Substitutions in a nanobody against a clostridial 8-oxo-dGTP diphosphatase

The target is 8-oxo-dGTP diphosphatase from Clostridia: MAEYWDIYNKNFEKINKRVKRGDKLEDDEYHLVINAWIVNSKGEFLITQRVATKPHPLMWECTGGSAIEGDNPLDACVREIKEEVGLDIDVKTARHIGTTIRYYKNCPDILDVWLFKSDADISEITIQEEEVNDVMWADKKKILDLHYAGKFEANAFFGDVISKSEF

The starting nanobody, numbered sequentially along its chain, is: QVQLQESGGGLVQAGGSLRLSCAASGNIDRIESYGWYRQAPGKEREFVAGIIGGDTVYADSVKGRFTISRDNAKNTVYLQMNSLKPEDTAVYYCAAIRIDGRTWYWGQGTQVTVSS

Structure prediction before any mutation:
Amino acid sequence: MAEYWDIYNKNFEKINKRVKRGDKLEDDEYHLVINAWIVNSKGEFLITQRVATKPHPLMWECTGGSAIEGDNPLDACVREIKEEVGLDIDVKTARHIGTTIRYYKNCPDILDVWLFKSDADISEITIQEEEVNDVMWADKKKILDLHYAGKFEANAFFGDVISKSEF
Amino acid sequence: QVQLQESGGGLVQAGGSLRLSCAASGNIDRIESYGWYRQAPGKEREFVAGIIGGDTVYADSVKGRFTISRDNAKNTVYLQMNSLKPEDTAVYYCAAIRIDGRTWYWGQGTQVTVSS
């Protein structure tokens, strides 16, 4: 079954258009992508490792993915968190970090970055093995070590999230 | 793109100090973090120190002796190296990492030689 993306303009407003996932977008058209950071009461972040068979193999990252037709940003966050790490996240803990545009050729997007709180134990995590190779709670030092080793897929607001986020 | 120009290297006796500078120019708006790396002859390039969002991180081998800092007005990153040892001898490289975490820019390197 084909998956569709709602299309947005540069002002982050949906326009009356959808495209099939993977199709070329026009210039001034954007799809929505979310990043969902999760922090626990110890100040650790839940990060996942990409599978070896996908682009940017074995890189570590926060949960994220494309919104689908009908999603608002939080719908997409909740769905992606559930799919990738098996958690039913409490949307009432959500905090918006920031929004920016990424100008990828033929597939520009709006990146919308959110932070959630959870004290789920690692034993409550169920990774989606088609997408995720490994998962961990990582403190700031661990994430920075991965970043400077070239093993962390940082995106917009990465520095702000890890430096300023508290439970 | 982004250009990084290192300076401040040289010859110093063990126990001495040097201050390295890295001036960044070009399209630097998308730079998320800066770091210093070093490569001794016959060795792999290794991390020395990094600075991101006001935070600093150091390799264990230099912690307490080296200090990384940034002057945002000058778009310059510094590495203050104190209590230098012969094993600190290496070419030191400045790196700038874009917000995607995958795009790295490197300077040409500056030689630091610590004599016993």
């Amino acid at each position: 079954m084909a998956e569709y993306w709602d299309i947005y303009n540069k002002n982050f407003e949906k326009i009356n258009k959808r495209v099939k996932r993977g199709d070329k977008l026009e210039d001034d058209e954007y799809h929505l992508v979310i990043n969902a950071w999760i922090v626990n009461s110890k100040g650790e972040f839940l990060i996942t490792q990409r599978v070896a068979t996908k682009p940017h193999p074995l890189m570590w990252e926060c949960t994220g993915g494309s919104a689908i037709e009908g999603d608002n940003p939080l719908d997409a966050c909740v769905r992606e968190i559930k799919e990738e790490v098996g958690l039913d996240i409490d949307v009432k803990t959500a905090r918006h970090i920031g929004t920016t545009i990424r100008y990828y050729k033929n597939c520009p997007d709006i990146l919308d970055v959110w932070l959630f709180k959870s004290d789920a134990d690692i034993s409550e995590i169920t990774i989606q093995e088609e997408e995720v190779n490994d998962v961990m709670w990582a403190d700031k030092k661990k994430i920075l070590d991965l970043h400077y080793a070239g093993k962390f897929e940082a995106n917009a607001f990465f520095g702000d999230v890890i430096s300023k986020s508290e439970f | 793109q982004v250009q990084l120009q290192e300076s401040g290297g040289g010859l110093v006796q063990a126990g001495g100090s040097l201050r390295l500078s890295c001036a960044a120019s070009g399209n630097i708006d998308r730079i998320e973090s800066y770091g210093w790396y070093r490569q001794a002859p016959g060795k792999e390039r290794e991390f020395v120190a990094g600075i991101i969002g006001g935070d600093t991180v150091y390799a264990d081998s230099v912690k307490g002796r080296f200090t990384i800092s940034r002057d945002n007005a000058k778009n310059t990153v510094y590495l203050q190296m104190n209590s230098l040892k012969p094993e600190d001898t290496a070419v030191y490289y400045c790196a700038a990492i874009r917000i995607d975490g995958r795009t790295w820019y490197w300077g040409q390197g500056t030689q630091v030689t610590v004599s016993s």

Every structure and effect described here comes from computational prediction rather than measurement.

1. The first design combines Y34D and G35L in CDR1. The backbone of Tyr34 hydrogen-bonds to the target's Tyr148, which Gly35 only grazes. The pair is predicted to be severely damaging. No reliable binding pose emerges, so there are no new contacts to inspect. A buried charge or a bulky replacement for glycine could each disturb the nanobody's fold.

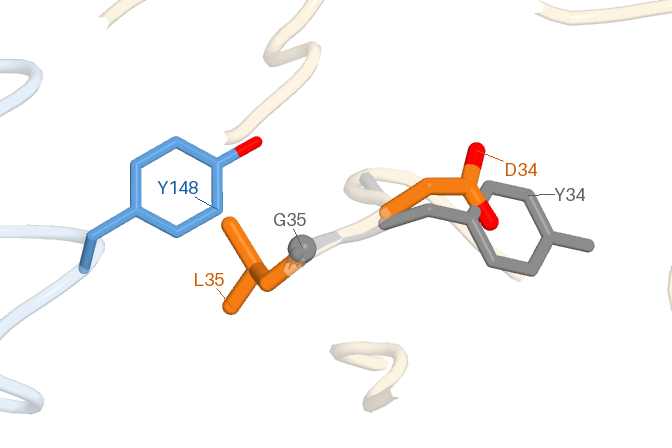
Y34D and G35L overlaid on the earlier pose near target Tyr148, with old side chains gray, new ones orange and target residues blue. In every panel, a dashed line is a polar contact in that particular model; only those that persist from model to model count as bonds in the text.

2. Next come S33T in CDR1 and D100S in CDR3. Ser33 hydrogen-bonds to the target's His147, while Asp100 brushes its Glu153 and Ala154. Predicted affinity is much lower than for the starting design. Thr33 keeps the hydrogen bond and packs against His147 and Tyr148, but the nanobody's Ile97 loses both those partners. The added methyl group may displace Ile97, although D100S could also be responsible.

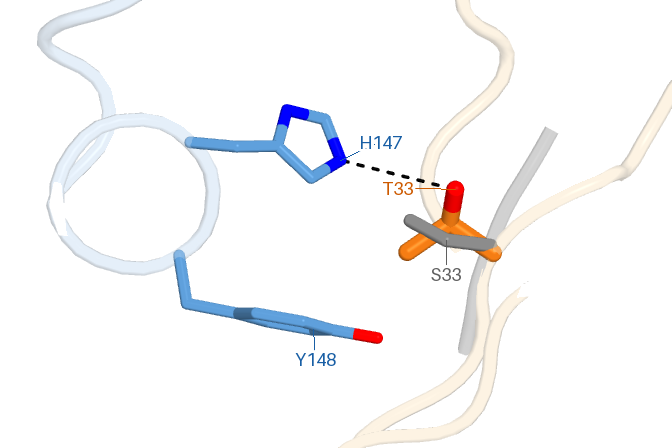
S33T beside target His147 and Tyr148.

3. In CDR2 we try G53R and V57D. Gly53 has no stable contact, and Val57 rests on the target's Tyr148. The combination is predicted to be advantageous and becomes the best design so far. Arg53 lies against the target's Gly159 and forms a salt bridge with its Asp160. Asp57 pairs with target Lys141 and packs on Leu144 and Tyr148, though it sits near the like-charged Asp145. The new charge pairs plausibly outweigh a few hydrogen bonds lost elsewhere.

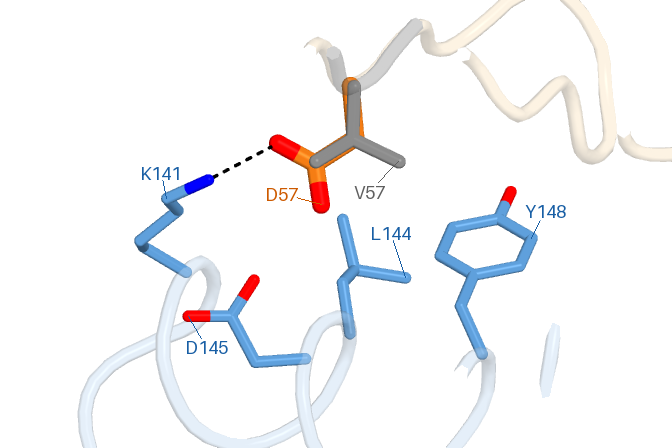
V57D among target Lys141, Leu144, Asp145 and Tyr148.

4. R102L replaces a CDR3 arginine that hydrogen-bonds to the target's His56, packs against His56, Met59 and Glu153, and forms a salt bridge with Glu153. The substitution is predicted to be tolerated, with no clear gain, and is not kept. Leu102 still packs on His56 and Glu153. The polar bonds seem dispensable, perhaps because water competes for them.

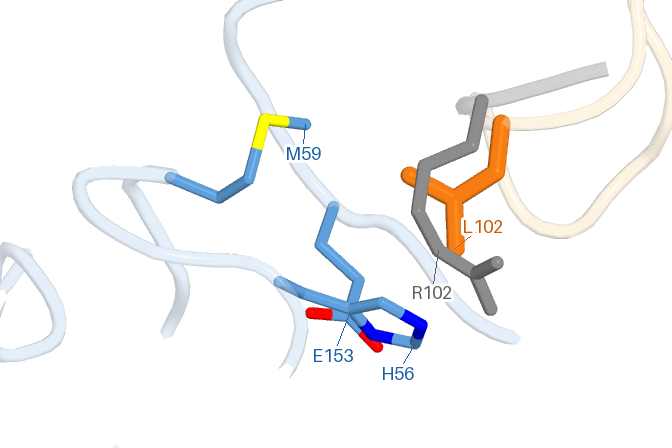
R102L with target His56, Met59 and Glu153.

5. Two isoleucines change together in I52L and I97L. Ile52 in CDR2 lies on the target's Phe158 and Gly159, and Ile97 in CDR3 on its His147 and Tyr148. Predicted affinity is lower. Leu52 retains its partners, but Leu97 no longer reaches Tyr148, and other CDR3 contacts disappear. Moving a side-chain branch may spoil a close fit even when hydrophobicity is preserved, though neither substitution is isolated.

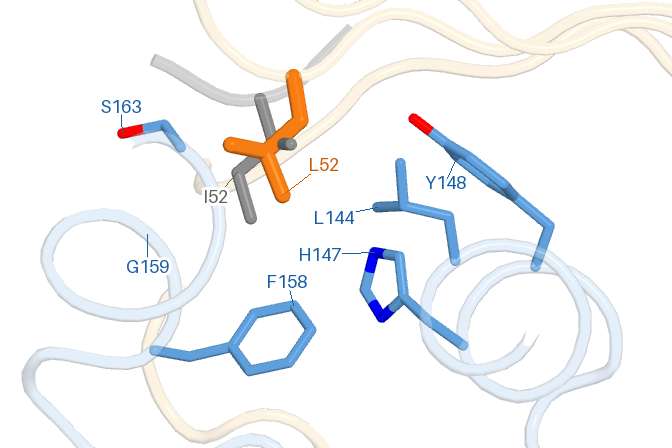
I52L near target Phe158 and Gly159.

6. D57I exchanges the aspartate that pairs with the target's Lys141, touches Leu144 and Tyr148, and lies near Asp145. Predicted affinity is essentially unchanged, so Asp57 stays. Ile57 preserves the packing while shedding both the salt bridge and the repulsion, which may roughly cancel. This hints that Arg53 supplies much of the gain in design 3.

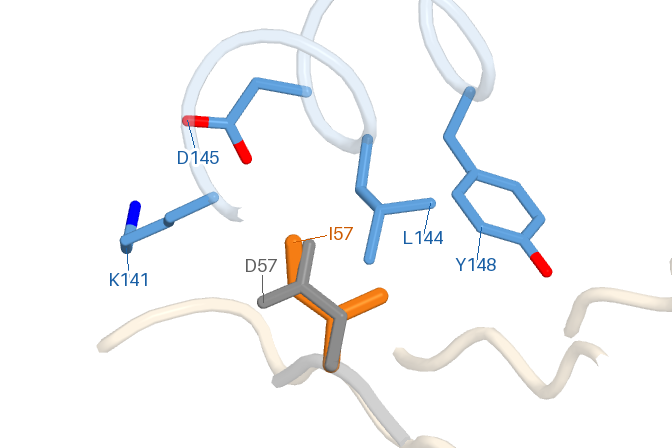
D57I facing target Lys141, Leu144, Asp145 and Tyr148.

7. Still in CDR2, we pair I51K with R53Y. The backbone of Ile51 hydrogen-bonds to the target's Tyr148, and Arg53 contacts its Gly159 and Asp160. This design is predicted to be damaging. Lys51 keeps the backbone bond and Tyr53 still covers Gly159, but the salt bridge is gone, as is the bond from the nanobody's Glu32 to the Gly159 backbone. Losing the charge pair is a likely cause, and lysine may also suit the fold poorly.

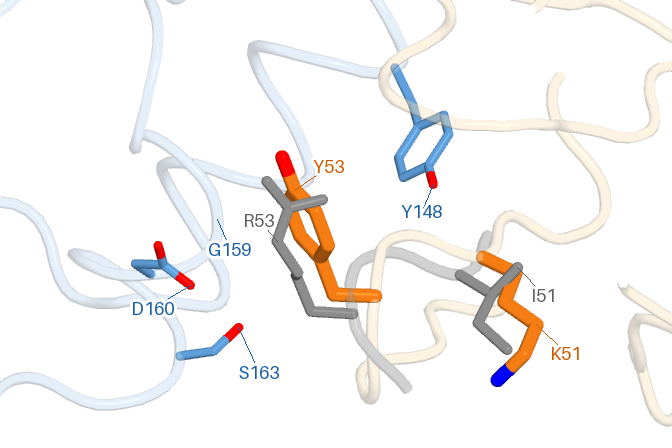
I51K and R53Y with target Tyr148, Gly159 and Asp160.

8. D55V alters a CDR2 aspartate that forms a salt bridge with the target's Lys140. Predicted affinity is higher, making this the best design so far. Valine packs against the target's Ser163, and the nanobody's Asp57 now also packs on Lys141. The old salt bridge may not have repaid the cost of stripping water from aspartate, a cost that valine largely avoids.

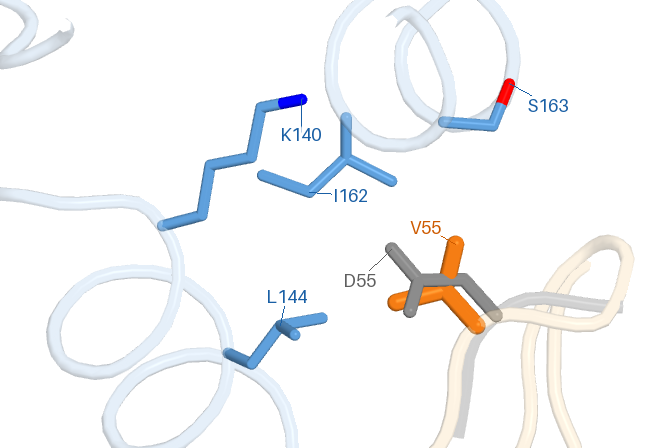
D55V near target Lys140 and Ser163.

9. R102L returns, now with W104F in CDR3. Arg102 engages the target's His56 and Glu153, while Trp104 lies on its Tyr148 and Gly150. Together they are predicted to be advantageous, and both are carried forward into the new best design so far. Leu102 packs against His56, Met59 and Glu153, and Phe104 keeps the tryptophan's partners. Since R102L alone was neutral in an earlier background, the smaller ring may fit better, or the two may cooperate.

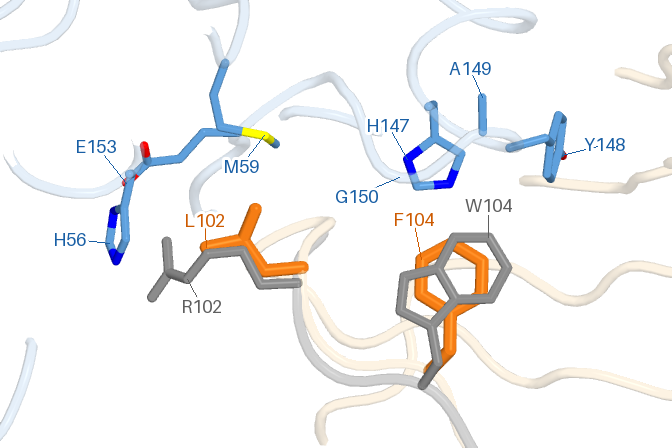
R102L and W104F with target His56, Met59, Tyr148, Gly150 and Glu153.

10. Here S33T accompanies Y58D in CDR2. Ser33 hydrogen-bonds to and packs on the target's His147, and the backbone of Tyr58 bonds to its Lys141. The result is lower predicted affinity. Asp58 maintains the backbone bond, but Thr33 leaves His147 for Tyr148, which the nanobody's Phe104 stops touching. As in design 2, threonine may crowd out a neighbor, though again it is not tested alone.

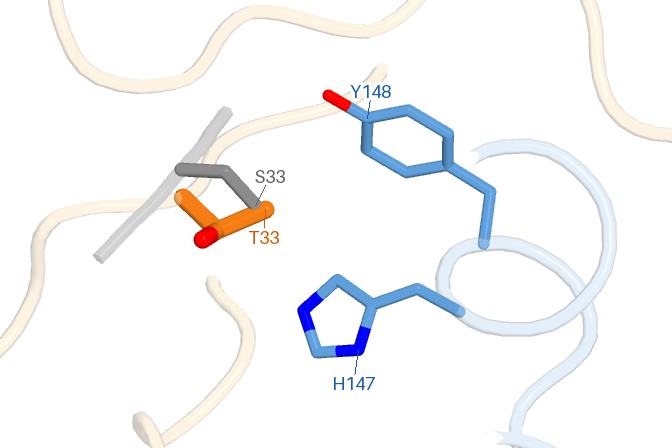
S33T next to target His147 and Tyr148.

11. R53K and Y58F change the arginine paired with the target's Asp160 and the tyrosine whose backbone bonds to its Lys141. Both together are predicted to be tolerated, leaving the best design so far in place. Lys53 reproduces the salt bridge and packs on Gly159 and Asp160, while Phe58 keeps the backbone bond. Apparently either positive side chain serves at 53, and the hydroxyl at 58 matters little.

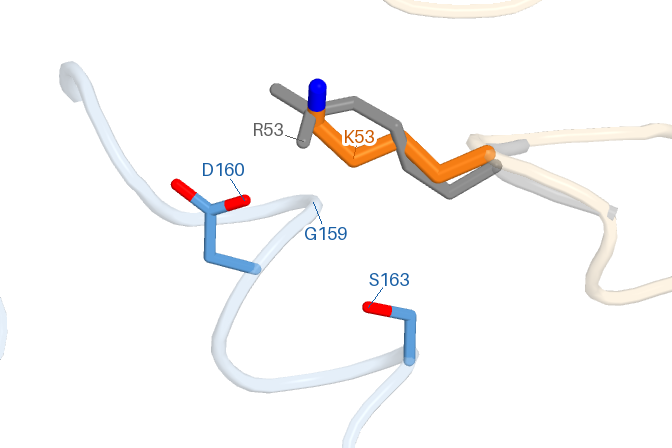
R53K beside target Gly159 and Asp160.

12. The next pair is Y34I and I99V. Tyr34 now only skims the target's Tyr148, while Ile99 in CDR3 packs on its Asn155 and Ala156. Predicted affinity hardly moves, and neither is adopted. Ile34 remains marginal, and the shorter Val99 makes only faint contact with target Ala154 and Asn155. Packing at 99 therefore seems to contribute little.

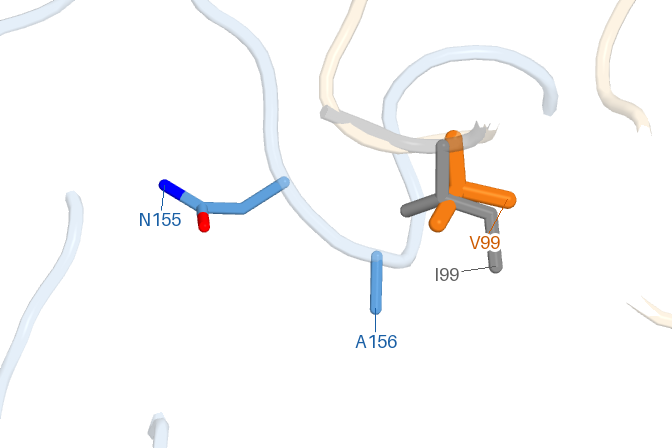
I99V near target Asn155 and Ala156.

13. With R53W and Y58G, we revisit Arg53, on the target's Gly159 and Asp160, and Tyr58, bonded through its backbone to target Lys141. The design is predicted to be strongly damaging. Trp53 scarcely reaches Gly159 and has no salt bridge, and the nanobody's Glu32 and Ile52 also lose Gly159. Gly58 keeps the backbone bond, but its flexibility may loosen CDR2 and compound the missing charge.

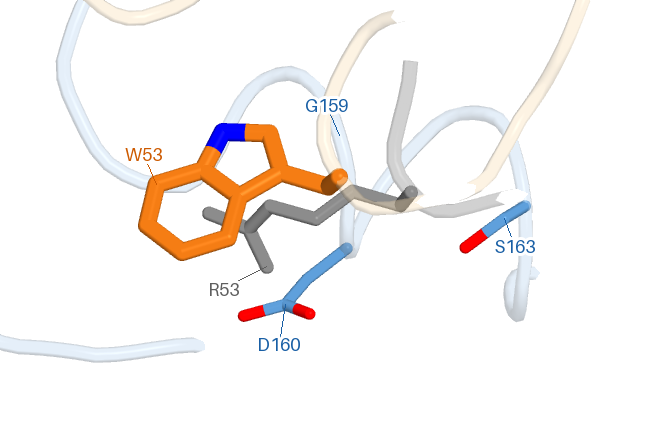
R53W with target Gly159 and Asp160.

14. R53E reverses the charge facing the target's Asp160, and F104L replaces the ring resting on its Tyr148 and Gly150. Predicted affinity is far lower. Glu53 still touches Gly159 but puts a negative charge beside Asp160, while Leu104 finds no lasting contact. Repulsion and lost aromatic packing probably both contribute.

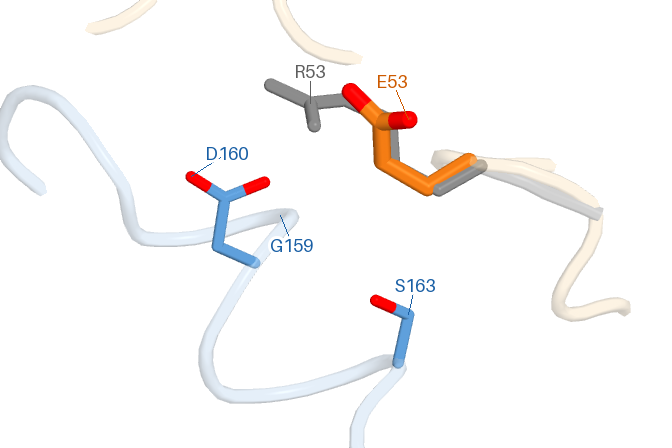
R53E near target Gly159 and Asp160.

15. G50L and I52L both fall in CDR2, where Gly50 lightly touches the target's Tyr148 and Ile52 packs on its Phe158 and Gly159. They are predicted to be heavily damaging. Leu52 keeps its partners, and Leu50 reaches target Leu144 and His147. However, the nanobody's Ile51 loses its backbone bond to Tyr148, and its Asp57 loses Leu144. A side chain at 50 probably takes space that the target helix needs, although I52L may share the cost.

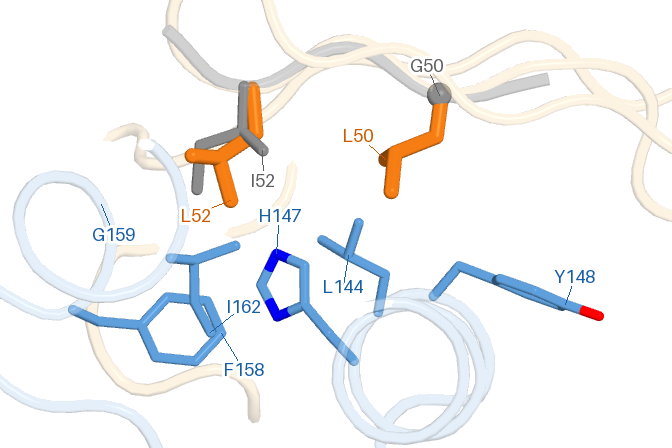
G50L and I52L with target Leu144, His147, Tyr148, Phe158 and Gly159.

16. I97V and L102A shorten two CDR3 side chains. Ile97 contacts the target's His147 and Tyr148, and Leu102 its His56, Met59 and Glu153. This time predicted affinity is lower. Val97 holds only His147, Ala102 has no persistent partner, and the nanobody's Phe104 loses Tyr148. Both replacements seem too short to fill their sites.

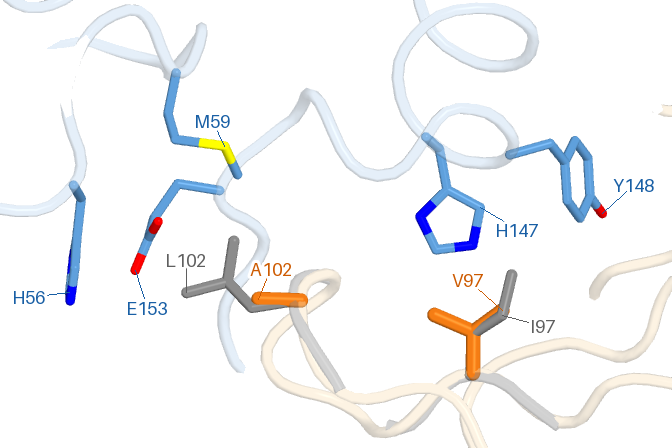
I97V and L102A with target His56, Met59, His147, Tyr148 and Glu153.

17. G50F is combined with D57K. Gly50 sits just within reach of the target's Tyr148, and Asp57 pairs with its Lys141 while packing on Leu144 and Tyr148. The combination is predicted to be severely damaging. The model finds no trustworthy pose, so contacts cannot explain the loss. Phenylalanine may crowd the site as leucine seemed to, and Lys57 could repel Lys141.

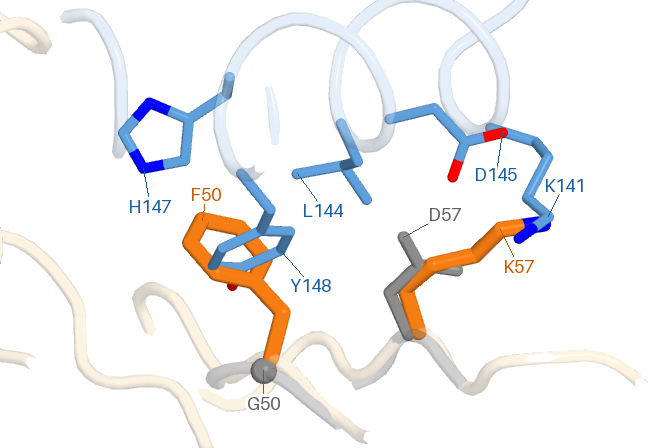
G50F and D57K overlaid on the earlier pose near target Lys141, Leu144, Asp145, His147 and Tyr148.

The best design overall is design 9, carrying G53R, D55V, V57D, R102L and W104F, with a confidently modelled interface and much higher predicted affinity than the start. Its sequence is: QVQLQESGGGLVQAGGSLRLSCAASGNIDRIESYGWYRQAPGKEREFVAGIIRGVTDYADSVKGRFTISRDNAKNTVYLQMNSLKPEDTAVYYCAAIRIDGLTFYWGQGTQVTVSS

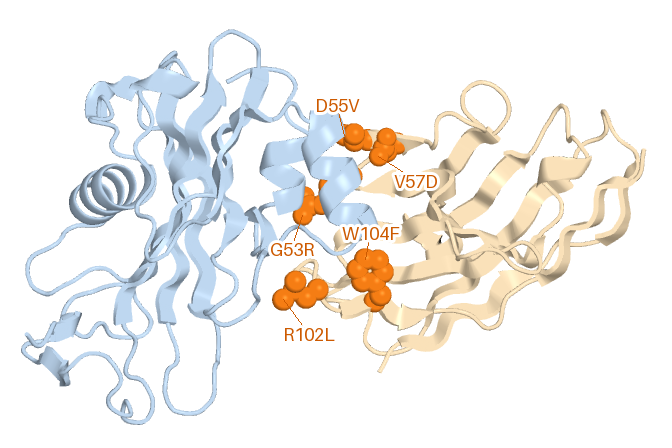
The final complex, with the target pale blue, the nanobody pale orange and substituted side chains as orange spheres.

The predictions favor a binder that fits closely around the target's His147 and Tyr148. In the nanobody, Ser33 hydrogen-bonds to His147, framework Tyr37 and the Ile51 backbone bond to Tyr148, and Phe47, Ile97 and Phe104 pack against that tyrosine. Nearby, the nanobody's Ile52 covers target Phe158 and Gly159.

Around this center, they favor arginine or lysine at binder position 53, opposite target Asp160, and valine rather than aspartate at 55. Position 57 accepts aspartate or isoleucine, and 102 appears to need a side chain long enough to reach target His56 and Glu153. Modest changes at 34, 58 and 99 seem acceptable.

The choices to avoid, all inferred from paired substitutions, are bulk at binder positions 35 and 50, threonine at 33, aromatic or acidic residues at 53, leucine or valine in place of Ile97, leucine at 52, and loss of the ring at 58 or 104.